Designing a nanobody against a bacterial GIY-YIG domain-containing protein

The surface this nanobody covers combines a strand, the loop that follows it, and a largely hydrophobic stretch near the end of the chain. It belongs to our target, a GIY-YIG domain-containing protein from bacteria. Every structure and binding effect here is a computed prediction, with nothing measured experimentally.

The target sequence: MLWTVYVLVSNSSSRSYVGITKDLDRRLQQHNGELPGGARTTTHGRPWKIGVRYGPFEERGEAQRVEYEVKKRRGADRLVWVPAAPGI

The starting nanobody: QVQLVESGGGVVQPGRSLRLSCAASGFTFNDYAAGWYRQAPGKQRELVASIAGDGDPTNYADSVKGRFTISRDNSKNTMYLQMNSLKPEDTAVYYCATSGGDRSGGGPYWGQGTQVTVSS

In silico complex, binder last:
């Protein structure tokens, strides 16, 4: 399974959430309370939808570097970043 | 397999327009941010414009704001760059890119590029 960096956008607020996972469909269900194991910070703002994905990546470290870059951005900037080269 | 194919490049006079297209195949395009990079001879590759997966928001380099418009049609799995009021400094190879795709090995996918030359 490969790593995906994702940005979720709240349908009920202006909030976004950045994370990494090996199973985005399952992880989205967790954030929306359809499965156990979501994040405390996403219980408010449900339902969530996928705003953007990055990857997939074979290495967790590569996904973490991209996650860090995405988290440096705020709001809409998280949705429009296209990394310049493979591996970022 | 997974491909991005650019088209619409060419040689034009300053002040004219071109429309670039980027057709994606082999994956669902609409969850990925997409954009256009360009590289002129001897210069680093630079971002020109980018667009979120559902078409909003967009982002532009300062040098092209007001002249270029990025758009996408997810039903056609295609992204566009409308380039108006072209200048000689817009001369470059233009690359379509996405934040990812369905293929293992990670990273954004890139097209092979299309040449745009603005010359009198």
């Amino acid at each position: 399974m490969l790593w995906t960096v994702y940005v979720l956008v709240s349908n009920s607020s202006s909030r976004s959430y950045v994370g990494i996972t090996k199973d985005l469909d399952r992880r989205l269900q967790q954030h929306n309370g359809e499965l156990p194991g979501g994040a405390r910070t996403t219980t408010h703002g449900r339902p969530w939808k996928i705003g953007v994905r990055y990857g997939p990546f074979e290495e967790r470290g590569e996904a973490q570097r991209v996650e860090y870059e995405v988290k440096k951005r705020r709001g809409a900037d998280r949705l429009v970043w296209v990394p310049a080269a493979p591996g970022i | 397999q997974v491909q991005l194919v650019e088209s619409g490049g060419g040689v034009v006079q300053p002040g004219r327009s071109l429309r670039l297209s980027c057709a994606a195949s082999g994956f669902t395009f609409n969850d990925y941010a997409a954009g256009w990079y360009r590289q002129a001879p001897g210069k680093q590759r630079e971002l020109v414009a980018s667009i979120a997966g559902d078409g909003d928001p967009t982002n532009y380099a300062d040098s092209v704001k007001g002249r270029f418009t990025i758009s996408r049609d997810n039903s056609k799995n295609t992204m566009y760059l409308q380039m108006n009021s072209l200048k000689p400094e817009d001369t470059a190879v233009y690359y379509c890119a996405t934040s990812g795709g369905d293929r293992s090995g990670g990273g954004p996918y890139w097209g092979q590029g299309t040449q745009v030359t603005v010359s009198s």

Residues are numbered sequentially along each chain, without an antibody numbering scheme. Of the binder's three recognition loops, CDR1 starts out against target Arg53, CDR2 covers target Leu79 and Val80, and CDR3 forms hydrogen bonds along the target backbone from Arg53 to Pro56. Each design is made from, and compared with, the best so far, called the parent sequence.

In the computational model, do T58N in CDR2 and G101S in CDR3 tighten or loosen the complex? They loosen it. Binder position 58 gives up a faint contact with target Val80, while Ser101 only keeps glycine's backbone hydrogen bond to target Gly55. Among other losses, binder Ser99 no longer bonds to Gly55. Neither change can be blamed alone, and both are dropped.

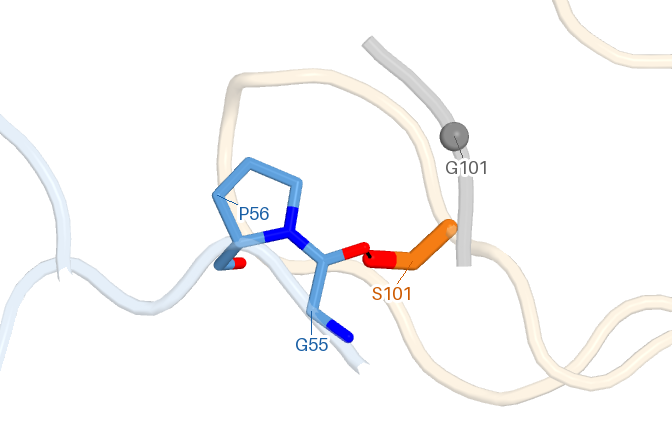
G101S beside target Gly55 and Pro56, with the old side chain gray, the new one orange and target residues blue. The close-ups each come from a single predicted structure, whose polar contacts are dashed; some don't hold up in repeat predictions, and the text doesn't count them.

Does G35R in CDR1 give the target a stronger partner? No, a weaker one is predicted. Binder Gly35 just grazes target Val82, and with arginine there the nanobody cannot be placed reliably. A long, charged side chain may fit poorly beside that hydrophobic residue. Glycine stays.

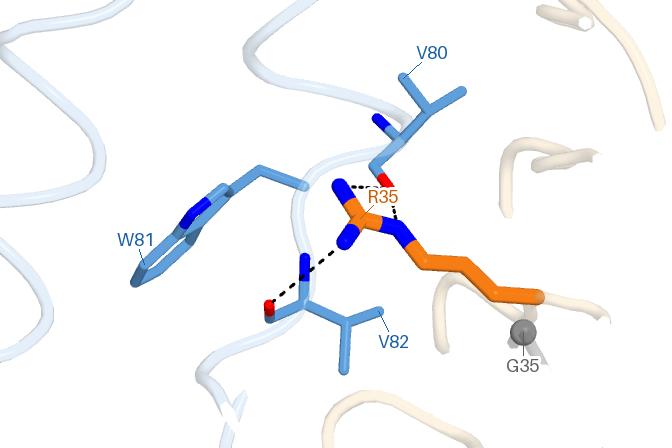
G35R with target Val80, Trp81 and Val82.

Do G35L in CDR1 and G107E in CDR3 leave predicted binding better or worse? Worse. Binder Leu35 rests against target Val82, and position 107 trades faint contacts around target Pro56 for one with Pro86. However, binder Tyr37 and Ser50 lose their hydrogen bonds to the target backbone at Val82 and Val80. The added packing may not repay those bonds, and the pair is discarded.

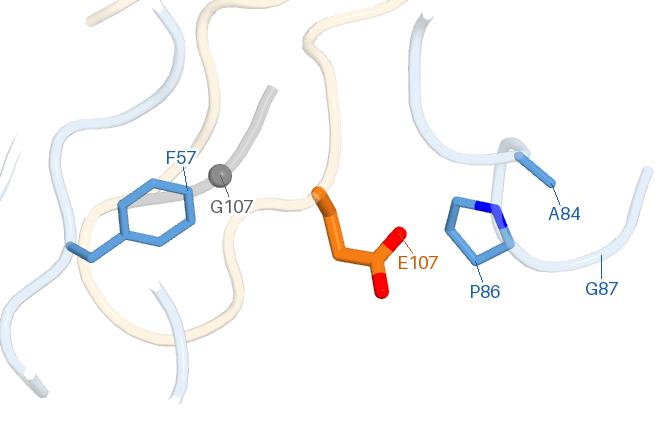
G107E with target Phe57, Ala84, Pro86 and Gly87.

How would you characterise the effect of G101I and G106A, both in CDR3? Neutral: modelled binding is about the same. Binder Ile101 keeps the backbone bond to target Gly55 and adds packing against Gly55 and Phe57, but Ala106 loses glycine's backbone bond to target Pro56. Gain and loss may cancel, and the parent sequence stands.

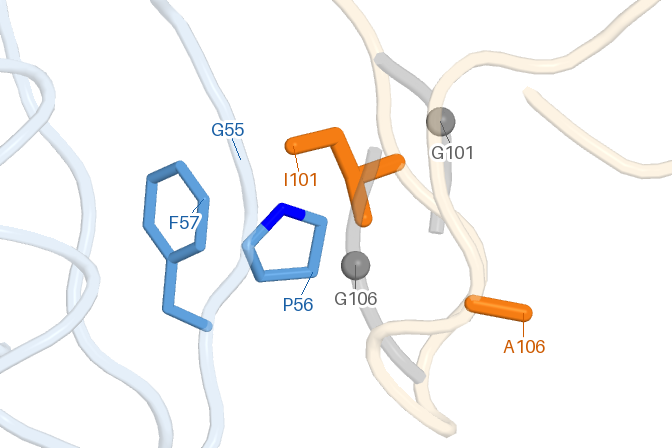
G101I and G106A near target Gly55, Pro56 and Phe57, with the old binder laid onto the new pose.

Which direction does predicted binding move with G101F? Upward. Glycine offers only a backbone bond to target Gly55; phenylalanine keeps it and also lies against target Gly55, Phe57, Val66 and Pro83. Covering this nonpolar patch with a ring seems to outweigh the loss of binder Ser104's contact with target Leu2 and binder Gly106's bond to target Pro56. G101F joins the parent sequence.

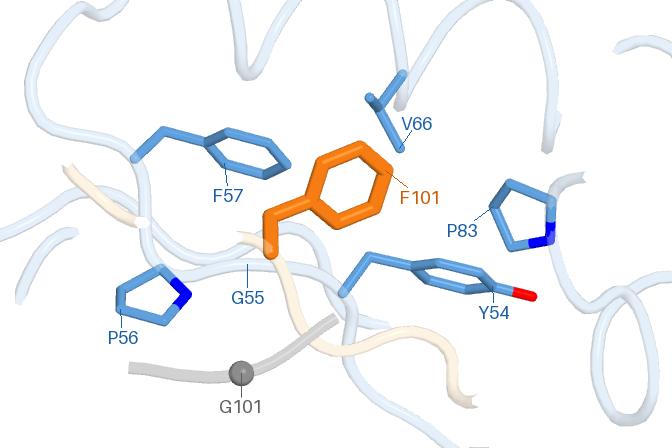
G101F among target Gly55, Phe57, Val66 and Pro83, with the old binder laid onto the new pose.

Would T58F in CDR2 and G100Q in CDR3 hurt how the binder sticks? Yes, they are predicted to hurt. Binder Phe58 reaches target Val80 no better than threonine does, while Gln100 gains contact with target Pro56. Elsewhere a backbone bond to target Glu58 appears, but packing is lost at target Val66, Val80 and Ala85, perhaps a poor exchange. Neither change is kept.

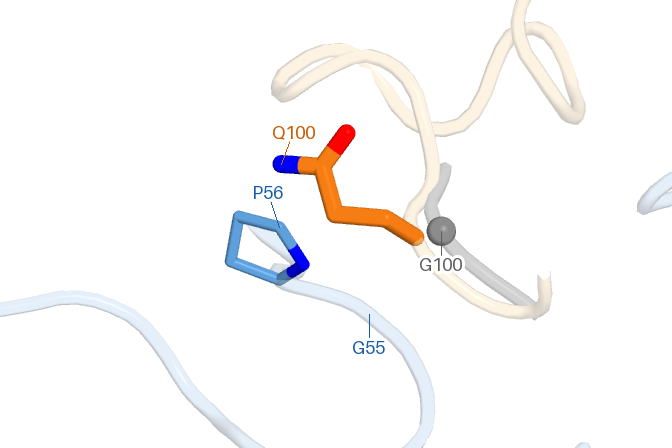
G100Q with target Gly55 and Pro56.

Do A52F in CDR2 and G100S in CDR3 tighten or loosen the modelled complex? They loosen it greatly. In the parent sequence, Ala52 sits against target Leu79 and Gly100 skims target Gly55. The new design has no trustworthy bound arrangement. A ring may be too bulky for alanine's place, but the two changes cannot be separated, and both are dropped.

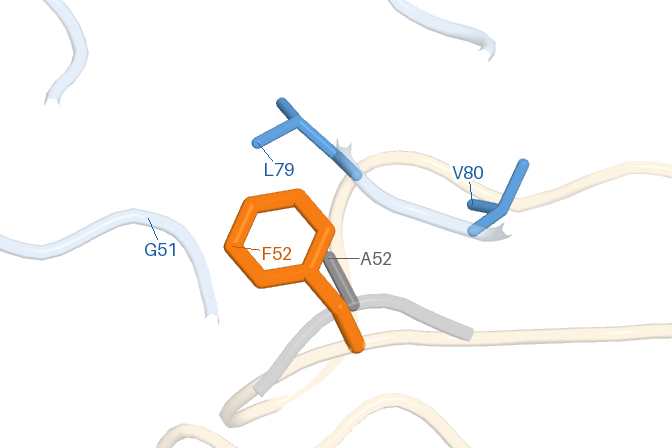
A52F with target Gly51, Leu79 and Val80.

Does T58S make a stronger partner than the parent sequence? No, an equivalent one is predicted. Serine removes a methyl group from this CDR2 position and, like threonine, only brushes target Val80. Binder Pro57 loses contact with target Ala76 at no evident cost. Threonine remains.

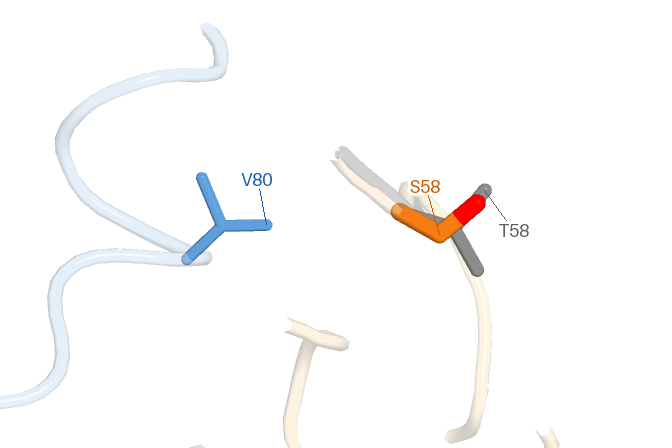
T58S with target Val80.

Is the nanobody expected to bind better or worse with G35E? Far worse. Where glycine lies lightly beside target Val82, glutamate yields no dependable complex to inspect. Both charges have now failed here, as has the design containing leucine, which suggests a shortage of room. The change is rejected.

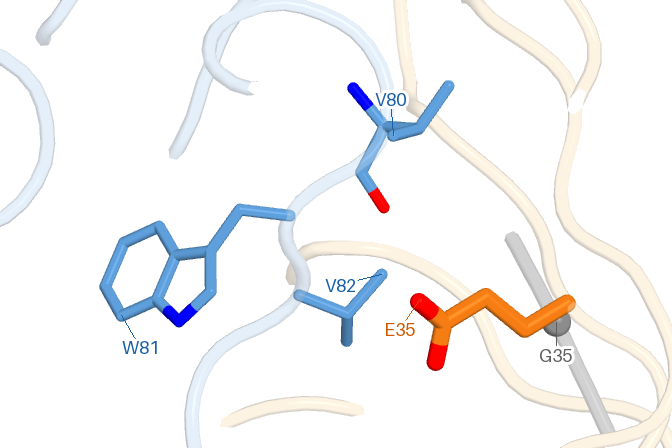
G35E with target Val80, Trp81 and Val82.

What is the effect of R103P in CDR3? Favourable: predicted binding improves. Binder Arg103 touches target Leu2 and forms a salt bridge with target Glu58. Proline gives up the charge pair, keeps the Leu2 contact, adds packing against target Pro56 and Phe57, and makes a backbone hydrogen bond with Glu58. Its rigid ring may also steady the loop. R103P is carried forward.

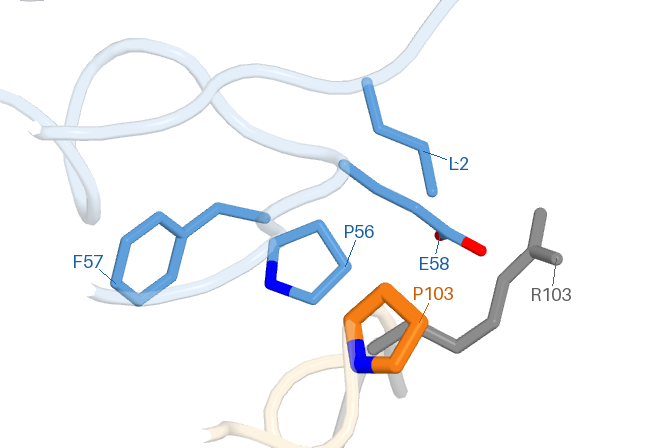
R103P with target Leu2, Pro56, Phe57 and Glu58.

Which way does computed binding move with D31Y in CDR1? Upward. Binder Asp31 has a salt bridge to target Arg53 and touches target Ile50. Tyrosine loses both but retains the backbone bond and packing with Arg53, while binder Pro57 gains contact with target Val80. Aromatic rings often pair well with arginine, though the contacts alone do not clearly explain the gain. D31Y enters the parent sequence.

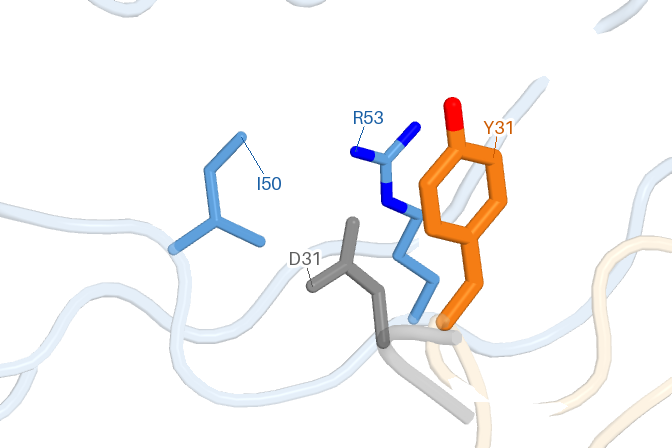
D31Y with target Ile50 and Arg53.

Would S99T in CDR3 hurt the binder's hold? No, the prediction shows no real effect. Threonine keeps serine's hydrogen bonds to the target backbone at Arg53 and Gly55 and its contact with Tyr54, and also reaches target Val82. Elsewhere gains and losses seem to balance: binder Tyr37 gains a bond to target Ala84, for example, while binder Trp110 loses one to target Pro83. This design is not adopted.

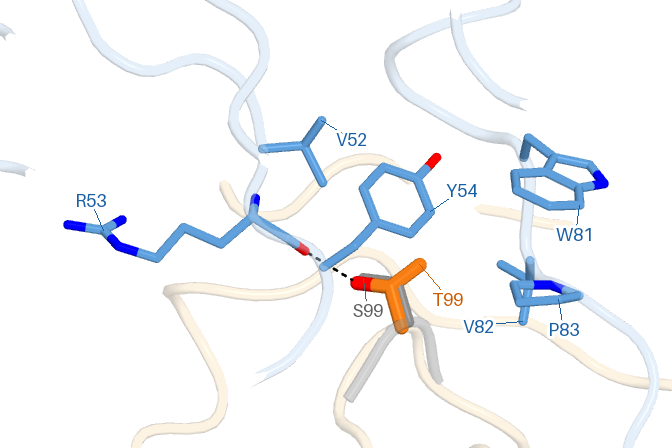
S99T with target Arg53, Tyr54 and Val82.

In the model, does P108M in CDR3 tighten or loosen the complex? It loosens it. Binder Pro108 lies against target Pro83, Ala85 and Pro86, whereas methionine spans target Val82 through Ala85. Contact remains plentiful, so the cost may come from replacing a rigid residue with a flexible one. Proline stays.

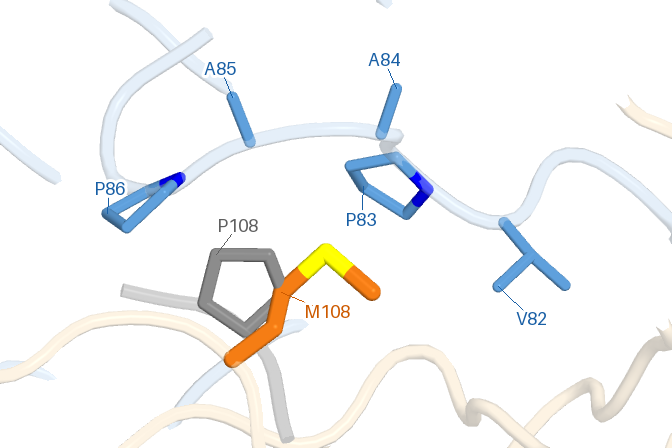
P108M along target Val82 through Pro86.

Does D54N in CDR2 give the target a stronger partner? No, a comparable one is expected. Neither aspartate nor asparagine makes lasting contact with the target, so removing the charge presumably has little to act on. The parent sequence is unchanged.

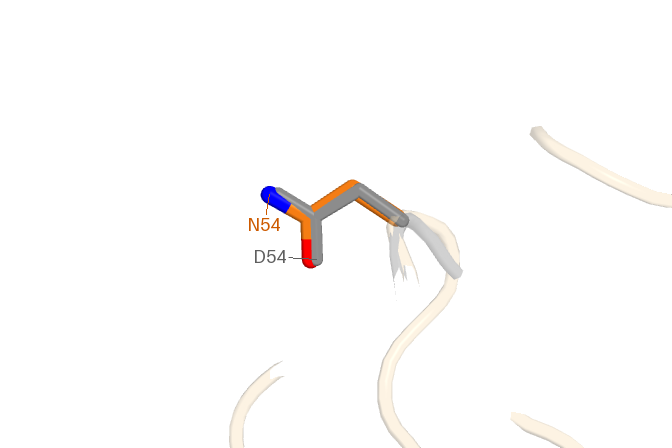
D54N, with no target residue close enough to be drawn.

Do A34M in CDR1 and S99T together leave modelled binding better or worse? Far worse. S99T alone is neutral, which points to methionine, at least in this pairing. Like alanine, it scarcely reaches target Val82, yet binder Phe101 loses contact with target Val66, and binder Pro103 with target Phe57. The larger side chain may disturb how the loops sit. The pair is dropped.

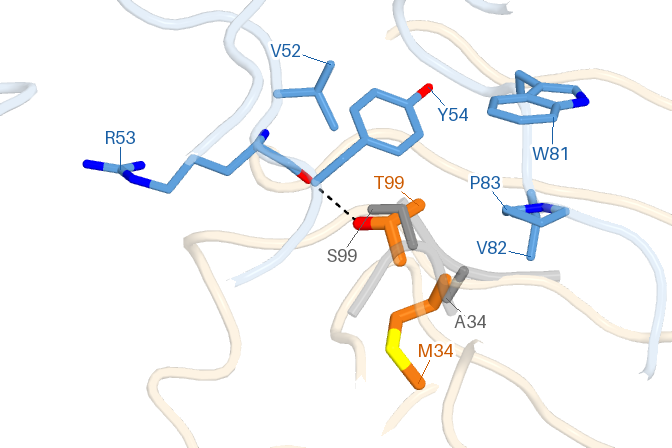
S99T and A34M with target Arg53, Tyr54, Trp81 and Val82.

How would you describe the effect of G35I? Strongly unfavourable: predicted binding suffers badly. Isoleucine presses against target Trp81 and Val82, making more contact than glycine. But binder Tyr37 loses its packing with target Val82 and Ala84, and binder Ser50 its bond to target Val80. Crowding would fit all four replacements tried here, and glycine is retained.

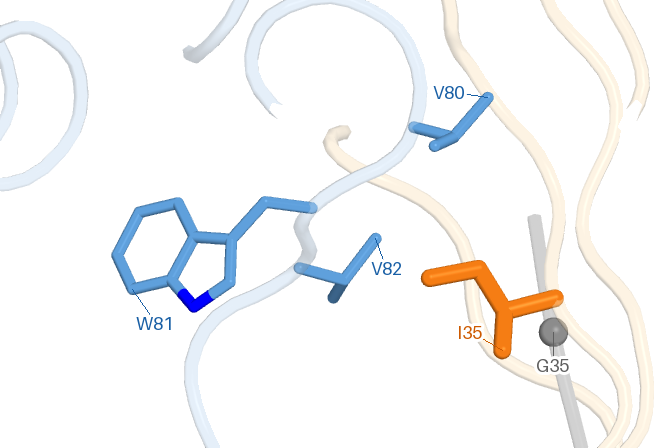
G35I with target Val80, Trp81 and Val82.

In which direction does Y32H in CDR1 move predicted binding? Downward. Binder Tyr32 simply leans on target Arg53, while histidine adds hydrogen bonds to that residue's backbone and side chain. Binder Tyr37 loses contact with target Val82, but the mostly richer contacts do not explain the decline. Tyrosine stays.

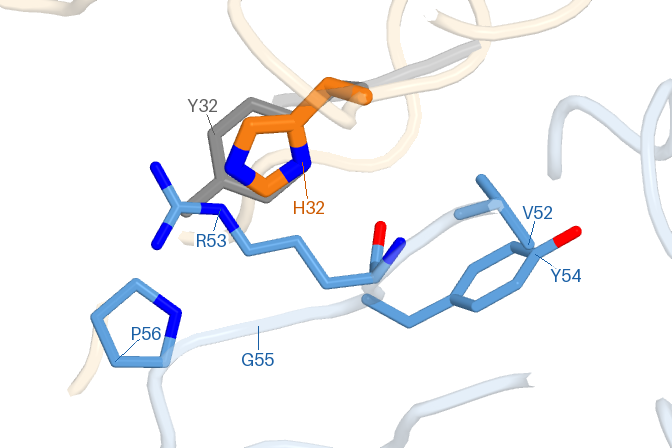
Y32H along target Val52 through Pro56.

Would S99T with G100L in CDR3 hurt how the binder sticks? No, they are predicted to help. Binder Thr99 again reaches target Val82, while Leu100 only skims target Gly55, as glycine does, and Pro56. Binder Ser50 gains packing with target Val82, and binder Tyr37 and Pro108 gain contacts with target Ala84, though others lapse, including binder Phe101's with target Val66. Since S99T alone is neutral, leucine appears to matter, by itself or with threonine, perhaps by restricting the loop's shape. Both changes are kept.

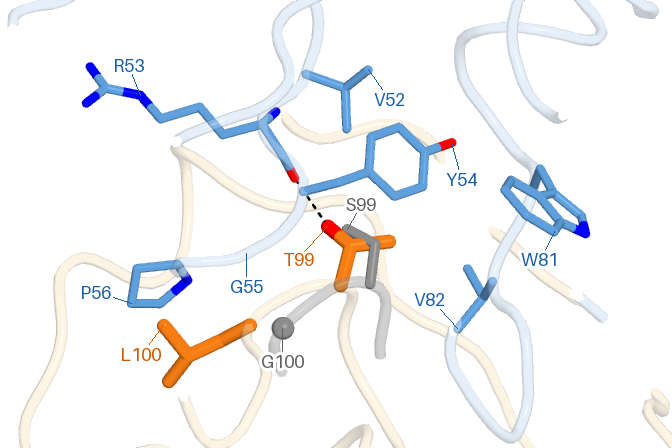
S99T and G100L with target Arg53, Tyr54, Gly55, Pro56 and Val82.

The best design overall carries D31Y, S99T, G100L, G101F and R103P. It is predicted to bind far better than the starting nanobody, with a confidently modelled interface.

Its sequence: QVQLVESGGGVVQPGRSLRLSCAASGFTFNYYAAGWYRQAPGKQRELVASIAGDGDPTNYADSVKGRFTISRDNSKNTMYLQMNSLKPEDTAVYYCATTLFDPSGGGPYWGQGTQVTVSS

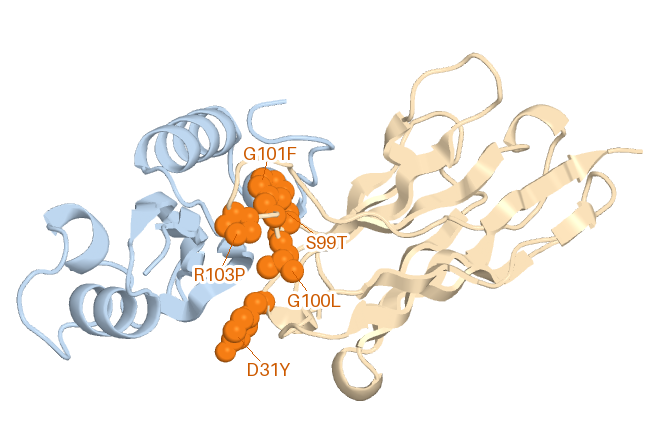
The whole final complex, with the target pale blue, the binder pale orange and side chains that differ from the start as orange spheres.

What does this target want from a binder? The predictions favour hydrogen bonds to its backbone, surrounded by nonpolar packing. Binder positions 31, 99, 101 and 103 supply those bonds at target Arg53, Gly55 and Glu58. The preferred side chains are tyrosine at 31 against target Arg53, phenylalanine at 101 against target Phe57 and Pro83, and proline at 103 beside target Leu2 and Pro56. A small hydroxyl residue suits position 99, with the Thr99 and Leu100 pair doing best.

Along the target stretch from Leu79 to Ala84, the favoured designs keep binder Tyr37 and Ser50 for backbone bonds, and Ala52, Pro57, Asn59, Pro108 and Trp110 for packing. The predictions argue against adding a side chain at binder Gly35, histidine at 32 and methionine at 108, and, less certainly because the changes come in pairs, against bulk at 34 or 52. The changes tried at 54 and 58 offer no gain. Judge each new contact together with what its neighbours lose, since more contact at one position does not by itself improve predicted binding.